The starting design was a 90-residue minibinder that laid a beta sheet and its neighbouring loops against a thioredoxin family protein from Gammaproteobacteria. All structures and binding outcomes here were computed, not measured.

Target sequence: MRIVEHLGQIEQTITEHRIVLLYVQAPNCGVCRVFLERVQGMEADFDDVQFIQANIADVPNIAGRFHVLTAPAVLVFLSGKEIYRGARYLKLDEIKEVLQDCQGV

Starting binder: GIEDFEQERDDDDDDPVELYRFVGRVGDTWYELIYFNDPDKDPDVGEYDFYMYEDEDDENNAIQLAPGRVPASVEAGERAFRRLVELYSQ

Here is the predicted structure of the unmutated complex.
């Protein structure tokens, strides 16, 4: 999963790709590693989805831009618009279903 | 006491990491502990993250509190949850 280190990379990705999944993590977040591995595990099943990850410590402007206040978080964008988010206890079946719905559009 | 207590277990059989969620309410404040144990890292140690929030469905209002470690068992995770709720709900 591609790591982004600047807000501009996130904005460019959302603009340039039809379906984007953004995984947001933070330092001192043990469960963030667990959910990251699970989200990464689905990447191969969704080759038309651009998966990116960011750490709030490296990209502090995420909080203001996307209103992300807790980690882990998953945001899904379709054609530049946020259509889904989850935080903390991530529901992988929900995320998969959202991505599948995006593919059917 | 803790109202609306709920325990949720993750059902991902392909992931060796045990993952549990404990959630409950005291007054208008919700508390959540996510417990996990990675047997490949340390089979005897559980880890957790602990949160509080005022709206169960408002993911942007949660405050992440101190993480911690406990013996690897779901019962130790629940005991940590109840202890932390008591500490922070005073």
């Amino acid at each position: 999963m591609r790591i982004v280190e600047h807000l501009g990379q996130i904005e460019q990705t959302i603009t340039e790709h039809r379906i984007v999944l953004l995984y947001v993590q933070a330092p001192n977040c043990g469960v963030c590693r667990v959910f990251l591995e699970r989200v990464q595990g689905m990447e191969a099943d969704f080759d038309d989805v651009q998966f990116i990850q960011a750490n709030i410590a490296d990209v502090p402007n995420i909080a203001g831009r996307f209103h992300v206040l807790t980690a882990p978080a998953v945001l899904v964008f379709l054609s530049g618009k946020e259509i889904y988010r989850g935080a903390r206890y991530l529901k992988l079946d929900e995320i998969k279903e959202v991505l599948q719905d995006c593919q059917g559009v | 006491g803790i109202e609306d207590f709920e325990q949720e277990r993750d059902d991902d059989d392909d992931d060796p990491v045990e993952l549990y969620r404990f959630v409950g309410r005291v007054g208008d404040t919700w508390y959540e502990l996510i417990y996990f144990n990675d047997p490949d890292k340390d089979p005897d140690v559980g880890e957790y993250d602990f949160y509080m929030y005022e709206d169960e469905d408002d993911e942007n209002n949660a405050i992440q509190l101190a993480p911690g470690r406990v013996p690897a068992s779901v019962e130790a995770g629940e005991r940590a949850f109840r202890r932390l709720v008591e500490l922070y709900s005073q």

The binder's Leu19, Ile34 and Phe36 covered a hydrophobic patch formed by target Val31, Val34, Phe35 and Tyr89. Binder Glu32, Tyr51 and Tyr53 surrounded target Arg88, acidic loop residues paired with target Arg38, and the loop carrying binder Asn60 reached toward target His67 and Arg85. Each round modified the best design so far, the parent.

## Round 1: Position 51

The Tyr51Lys variant showed a large loss of predicted affinity. The tyrosine had hydrogen-bonded to the backbone of target Ala71 and rested against target Arg88. With lysine, the binder could not be placed reliably, perhaps because a positive charge had replaced a ring beside that arginine.

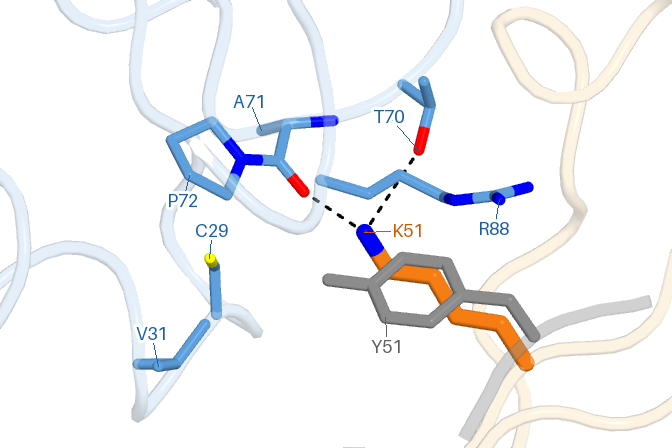
Tyr51Lys near target Ala71 and Arg88, with the old side chain gray, the new one orange and target residues blue. Only one of the repeated predictions is pictured each time, with dashes for its possible hydrogen bonds; the description keeps to bonds found in a majority of the models.

## Round 2: Positions 41 and 60

Two substitutions were made, Lys41Leu and Asn60Arg, and predicted binding hardly changed. Leucine removed a like charge near target Arg33. Arginine kept the contact with target His67 but lost the hydrogen bond to target Arg85.

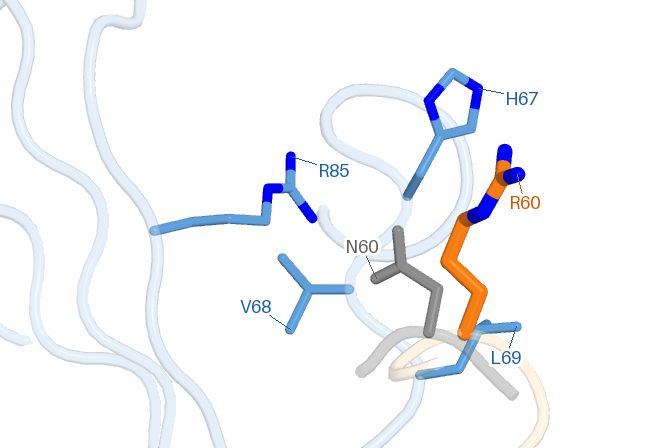
Asn60Arg near target His67 and Arg85.

## Round 3: Position 41

When Lys41Asp was introduced, the modelled complex was about as tight as before. Aspartate formed no lasting contact with target Arg33, which suggests that charge at this loop position mattered little.

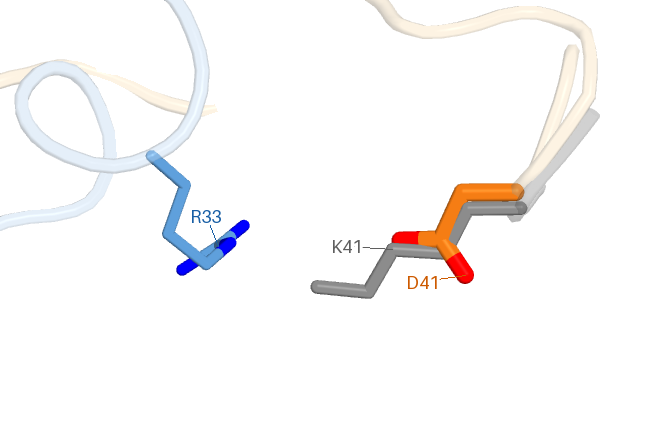
Lys41Asp beside target Arg33.

## Round 4: Positions 51 and 59

The binder with Tyr51Trp and Glu59Pro was a stronger predicted hit and became the parent. Tryptophan kept a ring against target Arg88 and hydrogen-bonded to target Thr70 instead of Ala71. Proline traded packing against target Gly86 and Ala87 for a backbone hydrogen bond to Arg88. Either substitution could explain the gain.

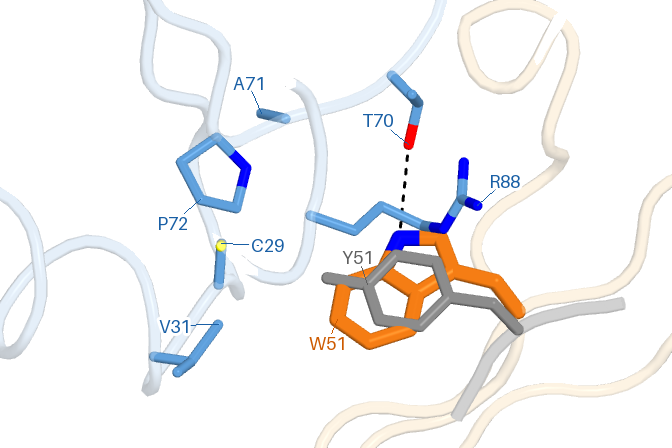
Tyr51Trp among target Thr70, Ala71 and Arg88.

## Round 5: Position 32

The Glu32Pro variant lost predicted affinity. Proline still touched target Arg88 but could not replace the glutamate's salt bridge. Lacking a backbone NH, it may also have disturbed its strand.

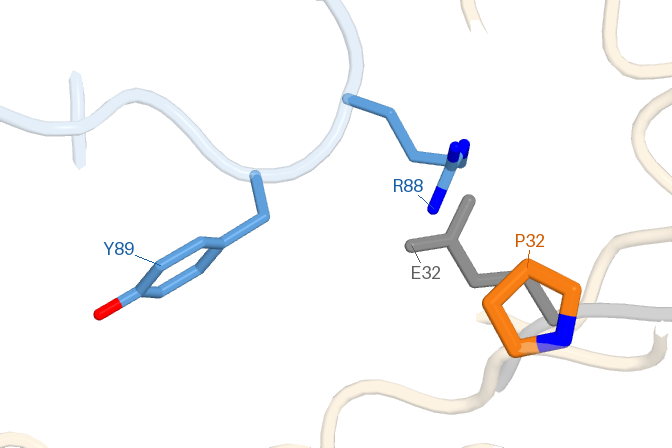
Glu32Pro near target Arg88 and Tyr89.

## Round 6: Positions 10 and 19

Asp10Trp and Leu19Ile went in together, leaving predicted binding about level. Tryptophan exchanged a salt bridge with target Arg38 for packing against it and target Leu92. Isoleucine stayed on target Phe35 and Tyr89 and also reached target Val34. The added packing may have offset the lost charge pairing.

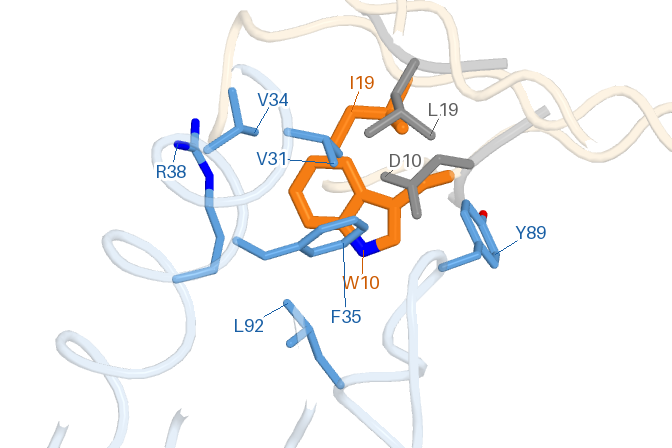
Leu19Ile and Asp10Trp with target Phe35, Arg38, Tyr89 and Leu92.

## Round 7: Positions 32, 53 and 60

When Glu32Lys, Tyr53Leu and Asn60His were introduced, the predicted complex was far weaker, with no dependable arrangement. Binder Glu32 and Tyr53 had both engaged target Arg88, so reversing the charge and removing the ring are plausible causes, though the histidine cannot be excluded.

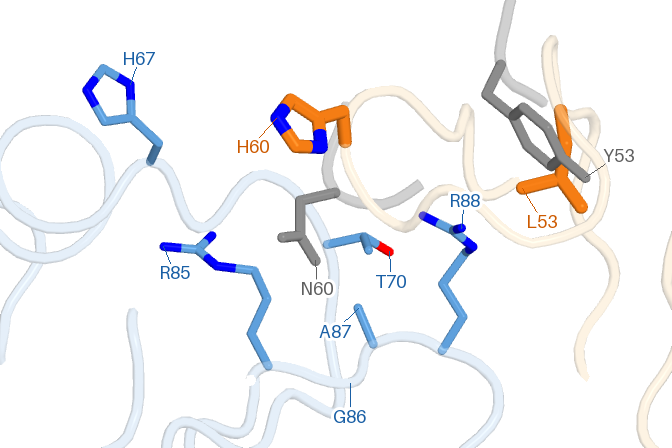
Asn60His and Tyr53Leu near target His67, Arg85 and Arg88.

## Round 8: Positions 12 and 53

The binder with Asp12Pro and Tyr53Glu was predicted to be comparable to the parent. Proline lay against target Arg38 without the former salt bridge, and glutamate only grazed target Arg88. Neither original side chain appeared essential.

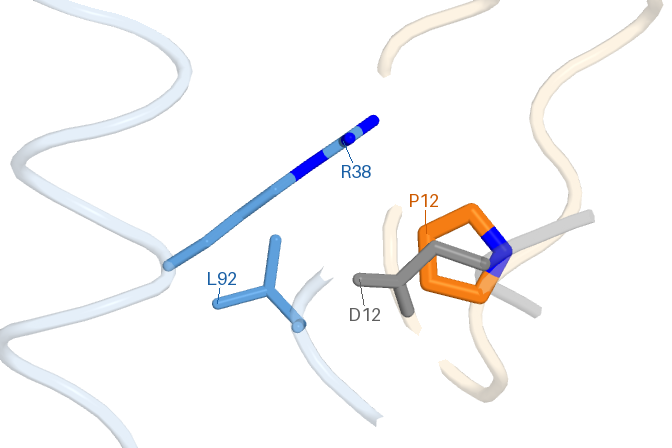
Asp12Pro near target Arg38 and Leu92.

## Round 9: Positions 32, 36 and 60

The variant carrying Glu32Met, Phe36Asp and Asn60Gln suffered a large loss of predicted affinity, and its placement was uncertain. It removed the acid paired with target Arg88 and put a charge where phenylalanine had covered target Gly30, Val31 and Val34. Both changes could have been costly.

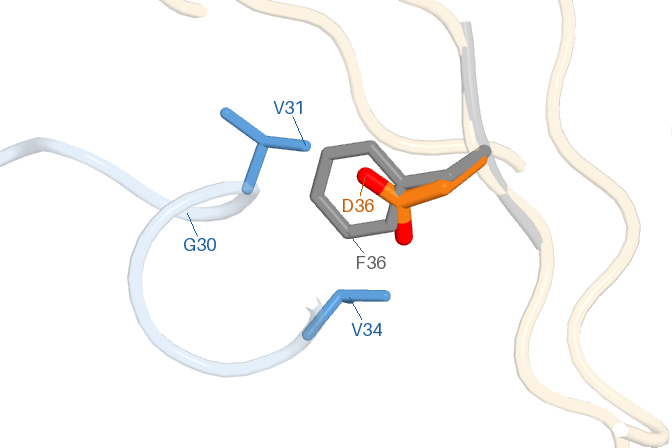
Phe36Asp, overlaid on the earlier design's pose, near target Gly30, Val31 and Val34.

## Round 10: Positions 32, 36 and 62

The binder received Glu32Asp, Phe36Tyr and Ala62Tyr, and predicted binding declined steeply. No trustworthy complex emerged to explain why. Aspartate may have fallen short of target Arg88, the hydroxyl at position 36 may have suited the target's valines poorly, or tyrosine may have overfilled alanine's place against target Thr70 and Arg88.

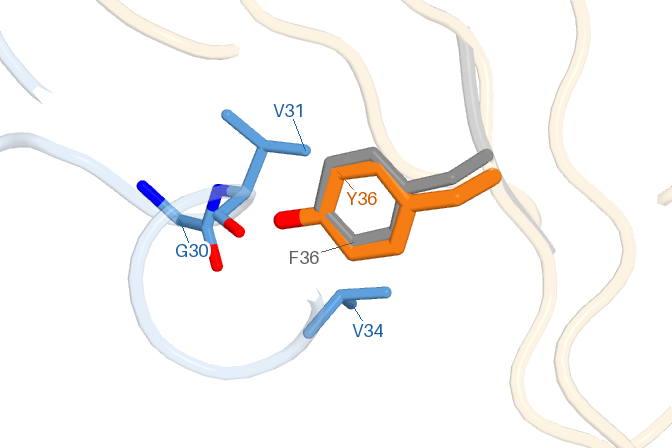
Phe36Tyr near target Gly30, Val31 and Val34.

## Round 11: Positions 34, 60 and 64

When Ile34Leu, Asn60Ile and Gln64Leu were introduced, the modelled complex was tighter, and all three were carried forward. Binder Leu34 reached target Phe35 as well as Val31 and Tyr89. Where asparagine had made only glancing contacts, Ile60 settled against target Val68, Ala73, Arg85 and Ala87. Binder Leu64 swapped a hydrogen bond to the backbone of target Asn28 for contact with Cys29. Broader hydrophobic packing probably helped, but no single substitution can be credited.

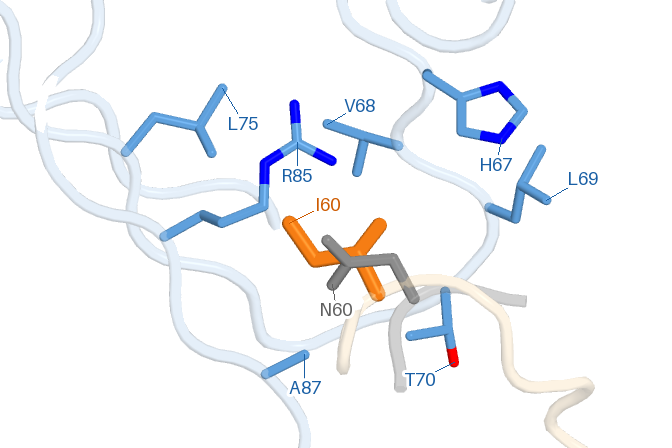
Asn60Ile among target Val68, Arg85 and Ala87.

## Round 12: Positions 34 and 36

The binder with Leu34Val and Phe36Tyr was a far weaker predicted hit, with no convincing docked position. Valine may have been too short to reach target Phe35. Phe36Tyr had now appeared in two steep losses, though never alone.

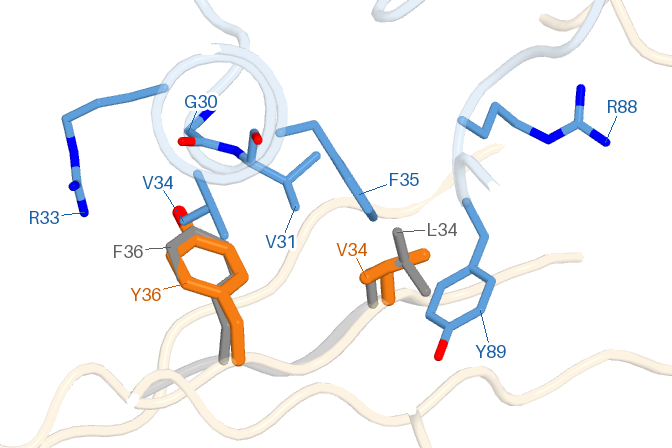
Phe36Tyr and Leu34Val near target Val31, Val34, Phe35 and Tyr89.

## Round 13: Positions 41 and 58

The variant with Lys41Tyr and Asp58Gln roughly matched the parent in predicted affinity. Tyrosine leaned on target Arg33, which lysine had only brushed, while glutamine lost a faint contact with target Arg85. Both changes appeared peripheral.

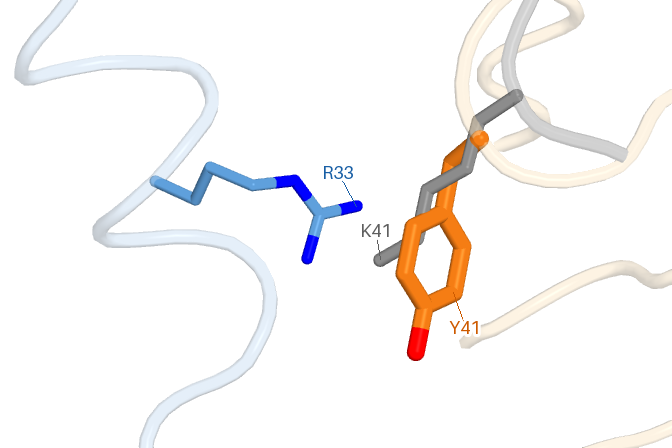
Lys41Tyr beside target Arg33.

## Round 14: Position 60

A single substitution, Ile60Thr, improved predicted binding greatly and gave a new parent. Threonine preserved the packing against target Val68 and Ala87 while hydrogen-bonding to target Arg85 and the backbone of His67. Its own backbone also paired with those of target Leu69 and Thr70, and neighbouring binder Pro59 gained contact with target Arg85 and Gly86.

Threonine is branched like isoleucine, but it is smaller and carries a hydroxyl. That probably let the loop sit closer and satisfy the target's polar groups.

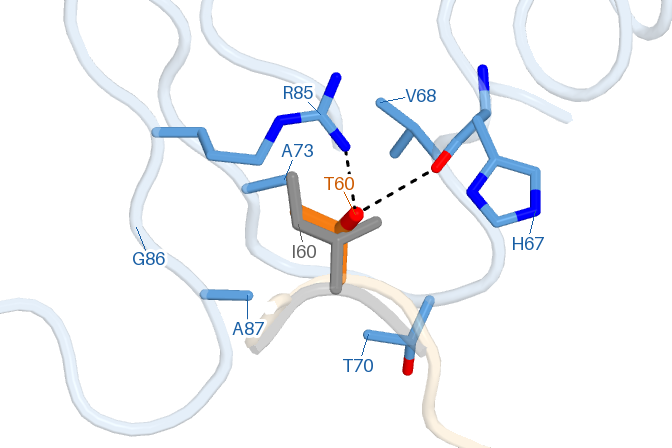
Ile60Thr among target His67, Val68, Thr70, Arg85 and Ala87.

## Round 15: Positions 21 and 53

When Arg21Leu and Tyr53Lys were introduced, the predicted complex was far weaker. Leucine retained the contact with target Tyr89, but lysine brought a positive charge close to target Arg88. Since an earlier parent had tolerated glutamate at position 53, repulsion is a likelier cause than loss of the ring, though it was not isolated.

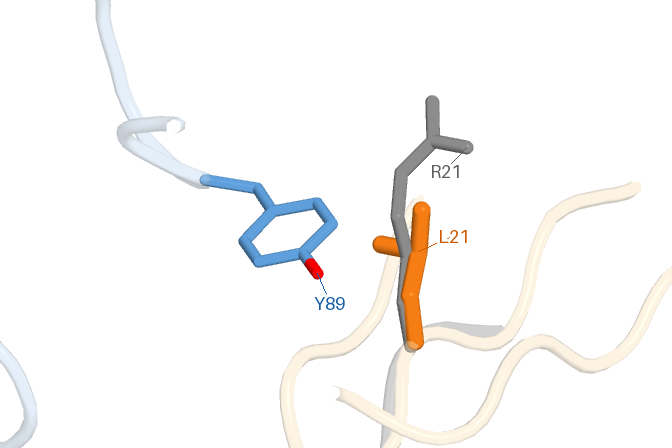
Arg21Leu beside target Tyr89.

## Round 16: Position 34

The binder with Leu34Arg was a much weaker predicted hit and had no reliable fit. Leucine had nestled among target Val31, Phe35 and Tyr89, where burying a long, charged side chain would probably be expensive.

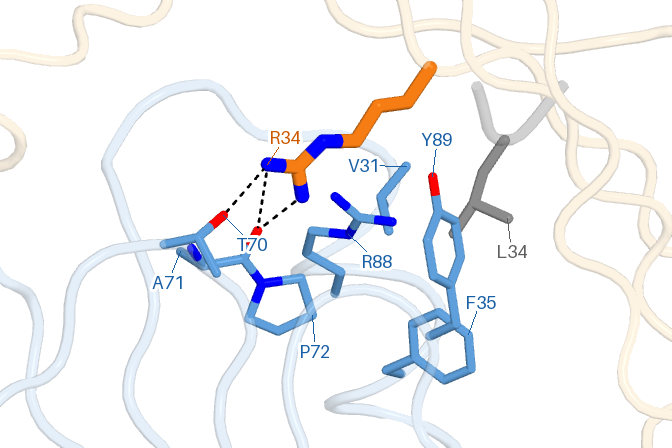
Leu34Arg among target Val31, Phe35 and Tyr89.

## Round 17: Positions 36 and 62

The variant with Phe36Ile and Ala62Glu showed a large drop in predicted affinity. Isoleucine touched target Val31 but no longer covered target Gly30 or Val34. Glutamate gained a salt bridge to target Arg88, yet binder Pro59 and Thr60 lost their backbone hydrogen bonds to target Arg88 and Thr70. The larger side chain may have displaced the loop.

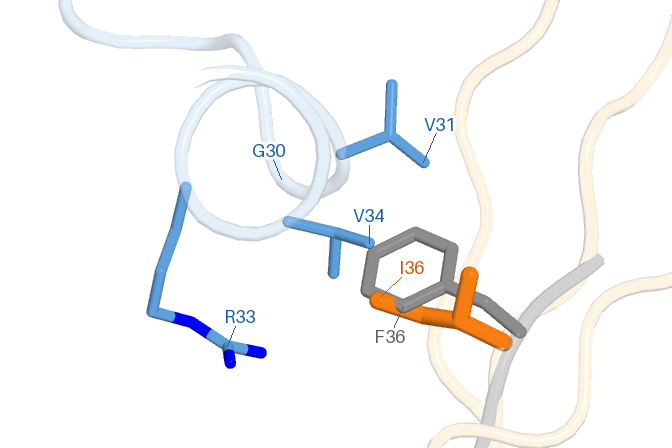
Phe36Ile near target Gly30, Val31 and Val34.

## Round 18: Positions 34, 59 and 60

Leu34Ile, Pro59Asp and Thr60Gly were made together, and predicted binding fell sharply. Isoleucine contacted only target Tyr89, aspartate merely skimmed target Arg85 through Arg88, and glycine kept just the backbone pairing with target Leu69. Thinner packing and a more flexible loop may both have contributed.

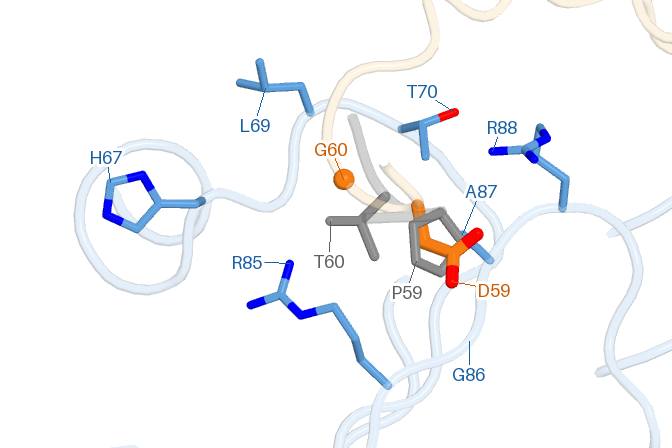
Thr60Gly and Pro59Asp near target Leu69, Thr70, Arg85 and Arg88.

## Round 19: Positions 10 and 58

When Asp10Trp and Asp58Trp were introduced, the modelled complex was far weaker. Binder Asp10 had paired with target Arg38, and in this parent Asp58 made a salt bridge to target Arg85 and a hydrogen bond to target His67. The tryptophans offered only packing. Asp10Trp had been tolerated in round 6, which casts suspicion on position 58, although the backgrounds differed.

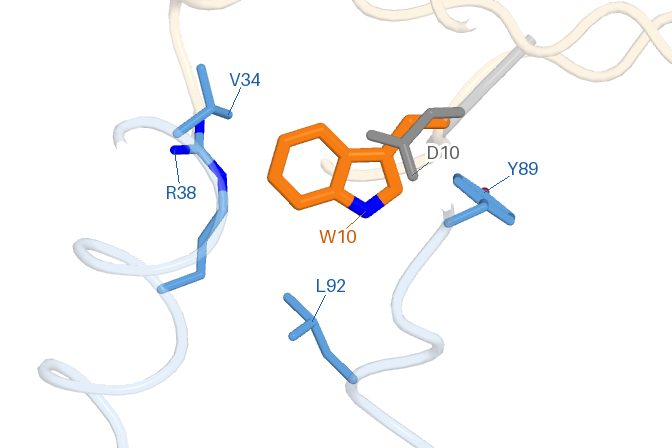
Asp10Trp near target Arg38, Tyr89 and Leu92.

## What this target wants

The best design came from round 14. It carried Ile34Leu, Tyr51Trp, Glu59Pro, Asn60Thr and Gln64Leu, and was predicted to bind far better than the start.

Final binder: GIEDFEQERDDDDDDPVELYRFVGRVGDTWYELLYFNDPDKDPDVGEYDFWMYEDEDDPTNAILLAPGRVPASVEAGERAFRRLVELYSQ

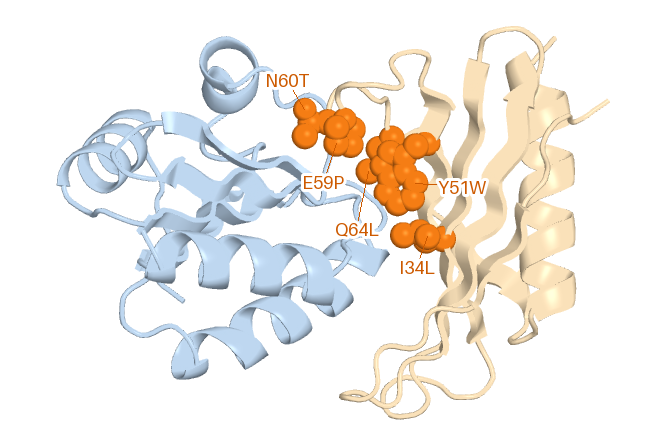
The final complex, with the target pale blue, the binder pale orange and side chains that differ from the start as orange spheres.

The predictions favor hydrophobic cover for target Val31, Val34, Phe35 and Tyr89, supplied by binder Leu19, Leu34 and Phe36. Around target Arg88, they favor glutamate at binder position 32 and an aromatic ring that can donate a hydrogen bond at 51. The clearest single gain was threonine at 60, which combined packing with hydrogen bonds to the target's backbone. Binder Pro59, Ala62 and Leu64, along with the acids facing target Arg38 and Arg85, look worth keeping, although none was tested alone. Position 41 seems free to vary.

The predictions argue against charge in the hydrophobic patch, positive side chains near target Arg88, proline at strand position 32, and substitutions that loosen the backbone hydrogen bonds of the loop around binder Thr60.